# An antibody Fv against hydroxymethylglutaryl-CoA reductase

The methionine that begins the target chain is the most distinctive residue of this site: both antibody chains close around its flexible, hydrophobic side chain. The target is hydroxymethylglutaryl-CoA reductase from an Anaerolineae bacterium, possibly just one domain of it.

Target sequence: MPKVPAFLLKKLYVKDSLRATDDGFSLTIKNTLAPGTITHVRAVVLDGQEIAVERIAIGRGENQRPAVRITPQTPFIFNLNEEAQVWVKGTRLTAGRHQLLVKVTTKEVGDLDIPVEDEYRE

Starting design: VH: QVQLQQSGPELVRPGVSVKISCKGSGHTFTSYLTHWVRQSHVKSLEWIGVIFFQNGATNYNQRFKGKATMTVDKSSSTAYLELARLTSEDSAIYYCSRRELYDSGGLNYWGQGTTLTVSS VL: DIMLTQSPLSLPVSLGDQASISCRSSQGFPPDEGRNALEWYLQKPGQSPKLLIYKVSKRISGVPDRFSGSGSGTDFILKISRVEAEDLGVYYCFQYGQSPYTFGGGTKLEIK

A model of the two together, with the target as the first chain:
């Protein structure tokens, strides 16, 4: 059995949370599974296009943390029932359906690829 | 150390519903996936679906949608399987099985089975 | 759905024999998390199934090393190098590479 089945990974994405930002877009994930420790952000894949980690930030509310600064020594703690935002810089969403993959590494289970599928309206 | 106790055998007439329980004992059960599997002489082992205790999320075998409903009660560490509009084809032994979310192994813990007999 | 076909359906043996049980899937598993998504279970009379092998070839703790799993693609084999009385029962393969998850039809290991 996979450590985290895909039907559970799909539940992490908060539906209708794709939002335009000043320099890109954001989405929201909510930890409904178990306490987690993100030690690495590997990439965001948008409609098959990989976005480099340097253009990614993670945070809570308005506070952003550059994804490159998330390491095993300075991890992003993601407690049960907490929400976090993923910001992507330098890429704007077009109106319509999008598929994303948020690629992270966790202390508890290693690599996880969080699937996102949603409609974006301008 | 994890033990799964299922409810007792059921003998029912066609058309009714039944609810089978699977109670776990041990440490915390919020990080467990509960699978339901049935076994009949005709079709052998069939996977019904899986439910996650923490958030109640489910994944059903399409053939059992409308027939089976899985729920959990976290406070009692109990998973439930409800079967609707029973026919003789639903006569089987129903098993619950659990694994920890972060365990990479298979179905490690099994209940003793609940025999369901649907007689005309 | 992925169908798992086991052979033989019945495997009569003498104690001490080598036994080999085949499981063939109707299609390959998805290459990501699913490519090694095959398990083997033993069910003894009157008991629930018990996991023996996961991820094709990995033994669960406490399973004797006379049990070995192998295979890839669509063809998988469980071998028992020296059958003992406690090994008798029905063996099932199980796939979780694609929903719905499915079991093989079973192979009964029994005394000649």
């Amino acid at each position: 059995m996979p450590k985290v089945p895909a039907f559970l990974l799909k539940k992490l994405y908060v539906k209708d949370s794709l939002r335009a930002t000043d320099d890109g877009f954001s989405l929201t994930i909510k930890n409904t599974l178990a306490p987690g420790t993100i030690t690495h952000v590997r990439a965001v894949v948008l409609d098959g296009q990989e976005i480099a980690v340097e253009r990614i930030a993670i945070g809570r509310g308005e506070n952003q943390r550059p994804a490159v600064r998330i390491t095993p020594q300075t991890p992003f703690i993601f407690n049960l029932n907490e929400e976090a935002q993923v910001w992507v810089k330098g890429t704007r969403l077009t109106a319509g359906r999008h598929q994303l993959l948020v690629k992270v590494t966790t202390k508890e289970v290693g690599d996880l690829d969080i699937p996102v599928e949603d409609e974006y309206r301008e | 150390q994890v033990q799964l106790q299922q409810s007792g055998p059921e003998l029912v007439r066609p058309g009714v519903s039944v609810k089978i329980s699977c109670k776990g004992s041990g440490h915390t059960f919020t990080s467990y996936l509960t699978h339901w599997v049935r076994q009949s002489h005709v079709k052998s082992l069939e996977w019904i679906g899986v439910i996650f205790f923490q958030n109640g999320a489910t994944n059903y075998n399409q053939r059992f949608k409308g027939k089976a409903t899985m729920t959990v009660d976290k406070s009692s560490s109990t998973a439930y399987l409800e079967l609707a509009r029973l026919t003789s084809e639903d006569s089987a032994i129903y098993y619950c099985s659990r694994r920890e979310l972060y365990d990479s192994g298979g179905l490690n813990y099994w209940g003793q089975g609940t025999t369901l007999t649907v007689s005309s | 759905d992925i169908m798992l076909t086991q052979s033989p359906l019945s495997l009569p043996v003498s104690l001490g024999d080598q036994a080999s049980i085949s499981c063939r899937s109707s299609q390959g598993f998805p290459p990501d998390e699913g490519r090694n998504a095959l398990e083997w279970y033993l069910q003894k009379p009157g008991q629930s199934p018990k996991l023996l092998i996961y991820k094709v070839s990995k033994r669960i703790s406490g399973v004797p090393d006379r049990f070995s799993g192998s295979g890839s693609g669509t063809d998988f084999i469980l071998k028992i190098s020296r059958v003992e009385a406690e090994d008798l029962g029905v063996y099932y393969c199980f796939q979780y590479g694609q929903s719905p998850y499915t079991f093989g039809g079973g192979t009964k290991l029994e005394i000649k």

All structures and binding effects here are computed, not measured. HC and LC mark the binder's heavy and light chains, each numbered sequentially as shown.

At the start, target M1 lies among HC H35, R99 and L107 and LC F94, Y96 and Y101. Nearby, target F7 projects from a helix toward HC L33, V50, A57 and N59. Each trial is compared with the baseline, the best design so far.

## The heavy chain beside the target helix

HC L33 rests against target P5 and F7, and HC S104 against target K3. What happens with HC L33->T and HC S104->T together?

Predicted binding is greatly reduced, and the variant cannot be placed reliably on the target. Both replacements add a branch close to the backbone, but this trial cannot tell us which is responsible.

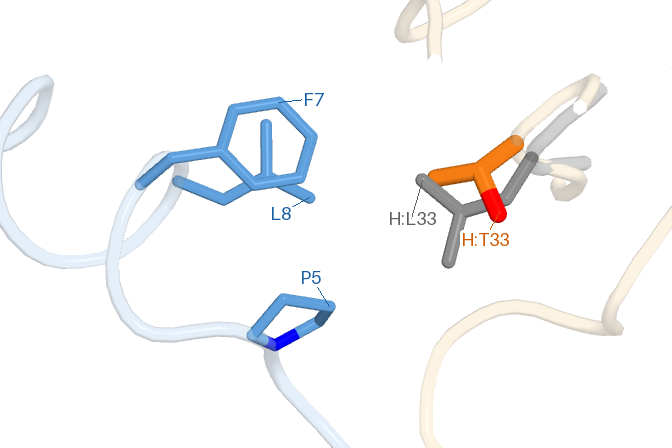
HC L33->T near target P5, F7 and L8, with the old side chain gray, the new one orange and target residues blue. These views use one predicted model apiece and draw its polar contacts as dashes; the text goes by what most predictions agree on, which may be fewer bonds.

What if HC L33->V is made alone, keeping a hydrophobic residue where leucine meets target P5 and F7?

This too is far inferior by the score, with no dependable pose, so the starting design remains the baseline. Valine and threonine are both shorter than leucine and branch earlier, which suggests that reach and shape matter here.

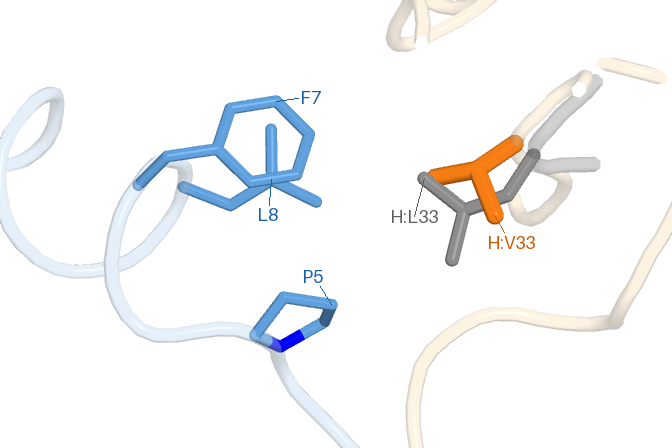
HC L33->V beside target P5, F7 and L8.

## Around the target's N-terminus

HC R99 touches target M1 and hydrogen-bonds to the backbone of target P2, while LC D32 has no lasting contact. How does the design fare with HC R99->H and LC D32->F?

The pair is predicted to improve binding, and both replacements enter the baseline. The histidine keeps the M1 contact without the P2 bond, and the phenylalanine finds no steady partner. Elsewhere, HC Y102 gains a backbone-to-backbone hydrogen bond with target K3, and HC L33 leaves target P5. A more compact residue at HC 99 may let CDR-H3 settle along the target, though neither replacement can be credited alone.

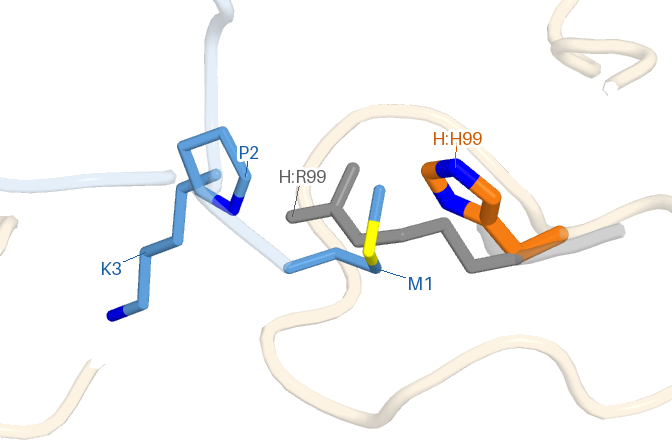
HC R99->H with target M1, P2 and K3.

HC N59 lies against target F7, and LC Y96 cradles target M1 and P2 while hydrogen-bonding to the M1 backbone. What would you expect from HC N59->Q with LC Y96->R?

The variant is less likely to bind, by the model, and is set aside. Glutamine still reaches F7, but arginine only grazes M1. Although LC F32 now meets target P2, HC L33 loses target F7, HC L101 loses target L33, and the backbone bond to target K3 disappears. Removing an aromatic wall beside M1 is a plausible cause, though it is not tested separately.

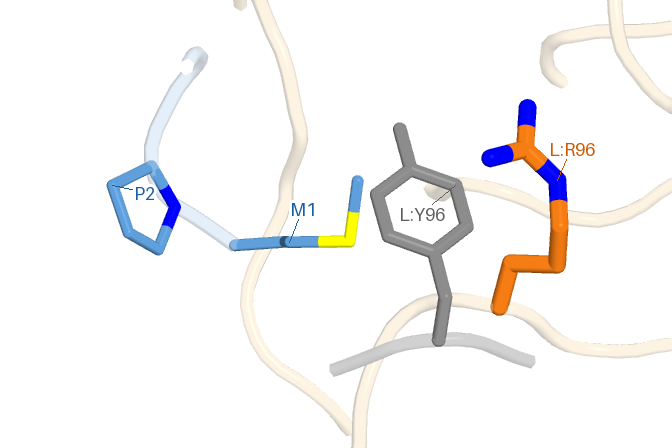
LC Y96->R with target M1 and P2.

HC G106 brushes target M1, and LC Y101 sits against it. What do HC G106->D and LC Y101->W do to this pocket?

Together they are predicted to impair binding, so neither is kept. Neither new residue holds a contact with the target, HC L33 slips off target F7, and the backbone bond to target K3 is lost. Added charge, added bulk or the loss of glycine's flexibility could each disturb the pocket.

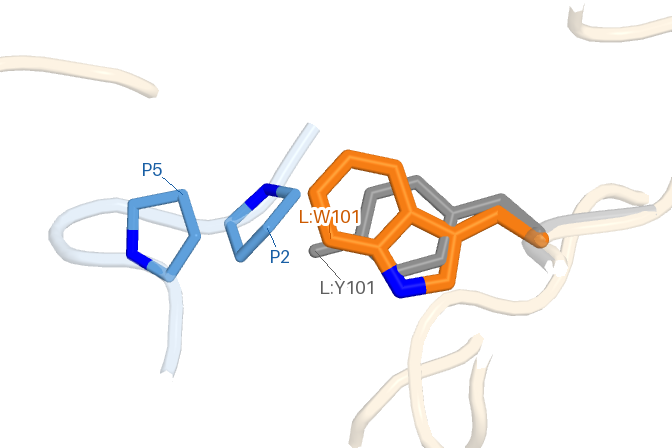
LC Y101->W with target P2 and P5.

## The helix face and the light-chain rim

LC E33 only skims target P2, K3 and V4. What comes of placing a large ring there with LC E33->W?

Predicted binding is reduced, and the baseline stands. Tryptophan reaches target L9, and HC H35 and LC F94 close on target M1, but HC N55 loses a hydrogen bond to target T32. The ring may shift the whole binder, so that new contacts come at a cost elsewhere.

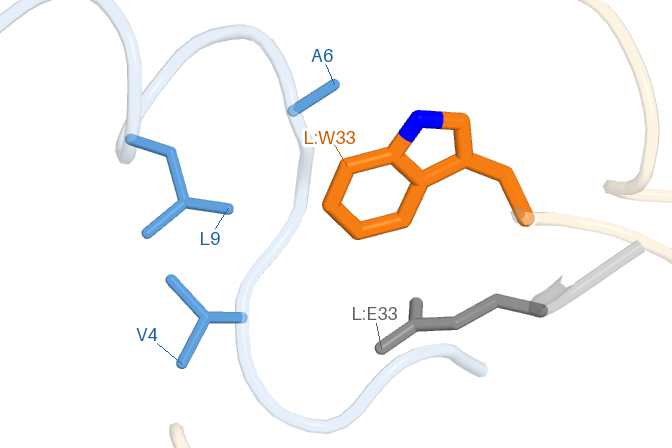
LC E33->W with target V4, A6 and L9.

In the present baseline, HC L33 touches target F7 but no longer P5. How does HC L33->V fare in this setting?

It is again predicted to impair binding severely, and no trustworthy pose emerges. Leucine stays. The same result in two backgrounds supports the idea that its fit against F7 matters.

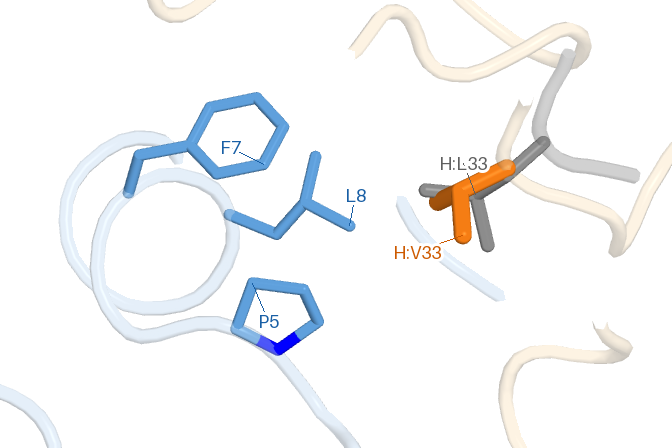
HC L33->V with target P5, F7 and L8.

Return to LC E33 and its glancing contact with target P2, K3 and V4. What if LC E33->Q removes the charge but keeps the size?

Predicted binding is essentially unchanged, and glutamate is retained. Glutamine settles against target P2, LC F32 meets target A6, and LC F94 meets target M1. Taken with the tryptophan result, this suggests that extra contact along this rim earns little.

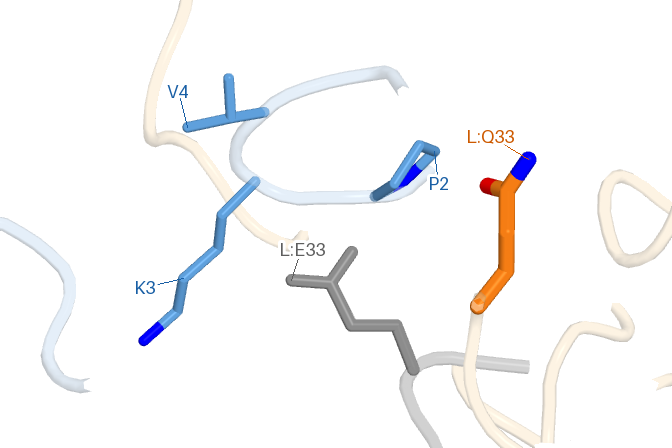
LC E33->Q with target P2, K3 and V4.

## CDR-H3 and CDR-H2 on the hydrophobic patch

HC L101 leans on target L33, and HC S104 on target K3. What follows from HC L101->D with HC S104->T?

By the model, this variant is far less likely to bind, and it is dropped without a reliable pose to inspect. A carboxylate facing a leucine would probably be costly. Yet HC S104->T has now appeared in two badly scoring pairs and never alone, so it may share the blame.

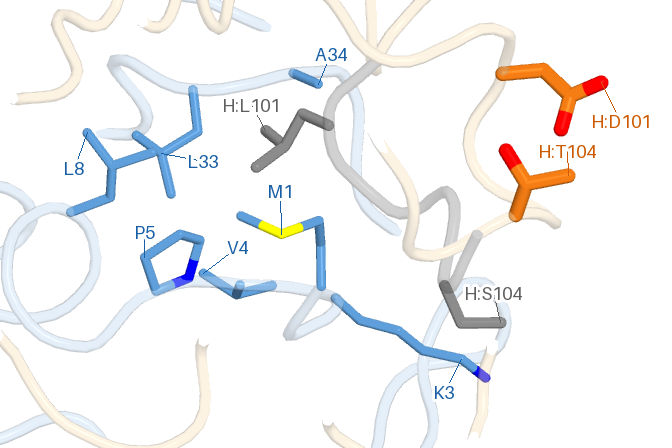
HC L101->D and HC S104->T with target residues including M1, K3, V4 and L33.

HC V50 sits against the ring of target F7. How does that contact respond to one more carbon, with HC V50->L?

The variant is inferior by the score, so valine stays. Leucine still touches F7, and the contacts do not explain the difference, though crowding is possible.

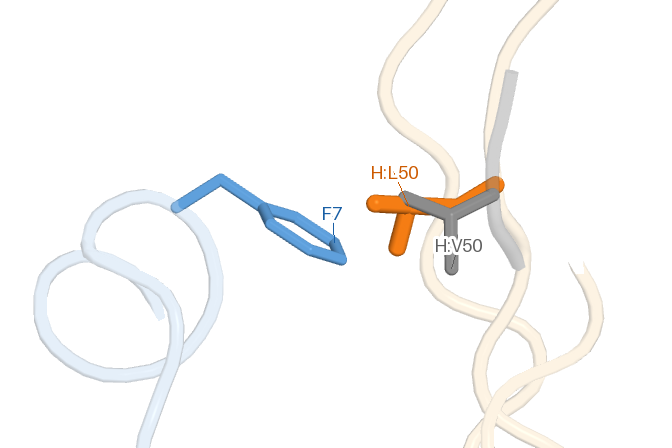
HC V50->L beside target F7.

HC Q54 reaches target L80. What happens when HC Q54->G removes its side chain?

The two designs are about level by the score, and the baseline keeps glutamine. Glycine makes no stable contact, so the touch on L80 probably contributes little, or extra backbone freedom offsets its loss.

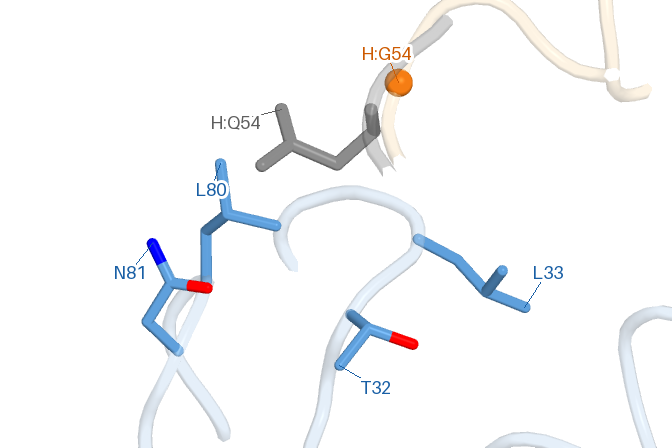
HC Q54->G with target T32, L33, L80 and N81.

## CDR-H3 along the target's loops

HC G105 forms a backbone-to-backbone hydrogen bond with target M1. What does adding a side chain through HC G105->T do?

Predicted binding is improved, and threonine joins the baseline. It has only faint contact with M1, while HC H35 and LC F94 move against that residue and HC N55 loses its hydrogen bond to target T32. Threonine may steady the loop. The contacts alone do not explain the gain, since the same surrounding shifts accompany LC E33->W.

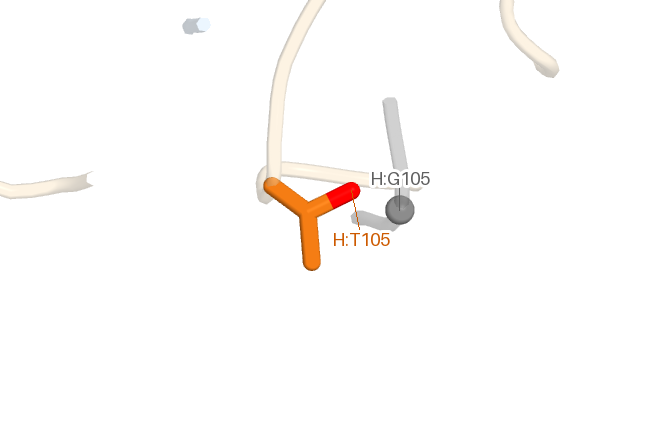
A close-up of HC G105->T.

HC Y102 lies against target V4 and V109, with its backbone bonded to that of target K3. What if HC Y102->R exchanges the ring for a long, positively charged side chain?

Arginine is superior by the score and is carried forward. It gives up V4, keeps the K3 bond and the V109 contact, lies along target E108 and hydrogen-bonds to the backbone of target P35. HC N55 also regains its bond to target T32. Arginine's reach and hydrogen-bond donors probably suit this spot, and the negative charge of E108 may help.

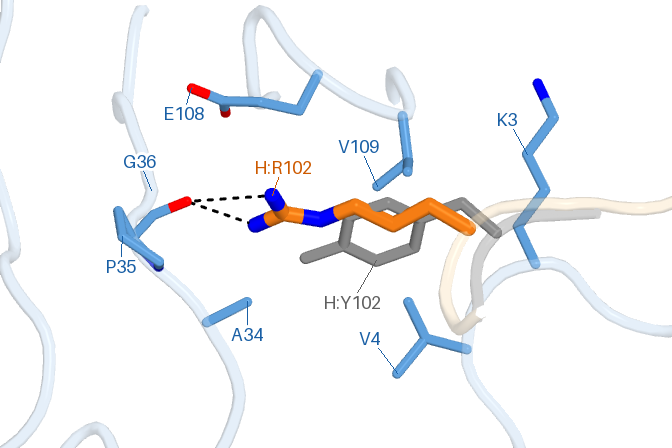
HC Y102->R with target K3, V4, P35, E108 and V109.

HC L107 presses against target M1. What is the effect of the smaller, more polar replacement HC L107->T?

Predicted binding is sharply reduced, and leucine is kept. Threonine has no sustained contact with the target. HC L33 shifts from target F7 to P5, and HC N55 leaves target T32. A new bond from HC H99 to the target P2 backbone and a contact between HC R102 and target A34 do not compensate. Leucine seems to seat M1, and with it the rest of the interface.

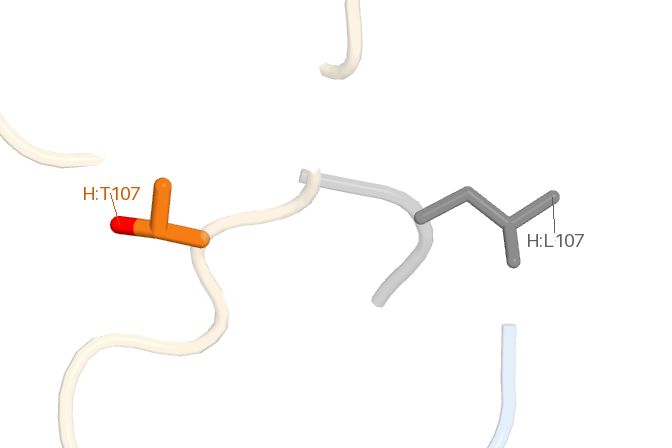
A close-up of HC L107->T.

## The whole interface

The best design overall is: VH: QVQLQQSGPELVRPGVSVKISCKGSGHTFTSYLTHWVRQSHVKSLEWIGVIFFQNGATNYNQRFKGKATMTVDKSSSTAYLELARLTSEDSAIYYCSRHELRDSTGLNYWGQGTTLTVSS VL: DIMLTQSPLSLPVSLGDQASISCRSSQGFPPFEGRNALEWYLQKPGQSPKLLIYKVSKRISGVPDRFSGSGSGTDFILKISRVEAEDLGVYYCFQYGQSPYTFGGGTKLEIK

It carries HC R99->H, HC Y102->R, HC G105->T and LC D32->F, and is far superior to the start by the score. In its confidently predicted interface, the backbones of HC S104 and T105 both hydrogen-bond to that of target M1.

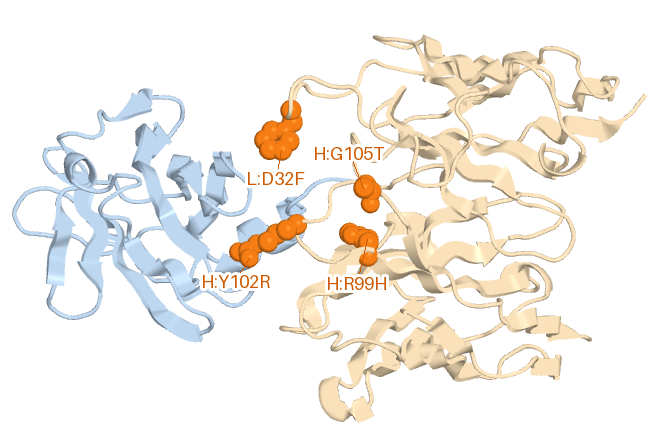
The final complex, with the target pale blue, the binder pale orange and side chains that differ from the start as orange spheres.

What, then, does this target want? The predictions favor a hydrophobic and aromatic pocket for target M1, lined by HC L107, H35 and H99 and LC F94 and Y96, with LC E39 and Y96 hydrogen-bonding to its backbone. Against target F7 they favor closely fitted aliphatic side chains: leucine at HC 33 and valine at HC 50. In CDR-H3 they favor arginine at HC 102, reaching toward target P35 and E108, threonine at HC 105, and probably a hydrophobic residue at HC 101.

The predictions argue against shortening HC L33 or L107, enlarging HC V50, or placing tryptophan at LC 33. Less certainly, since the replacements come in pairs, they also argue against adding charge or bulk around target M1.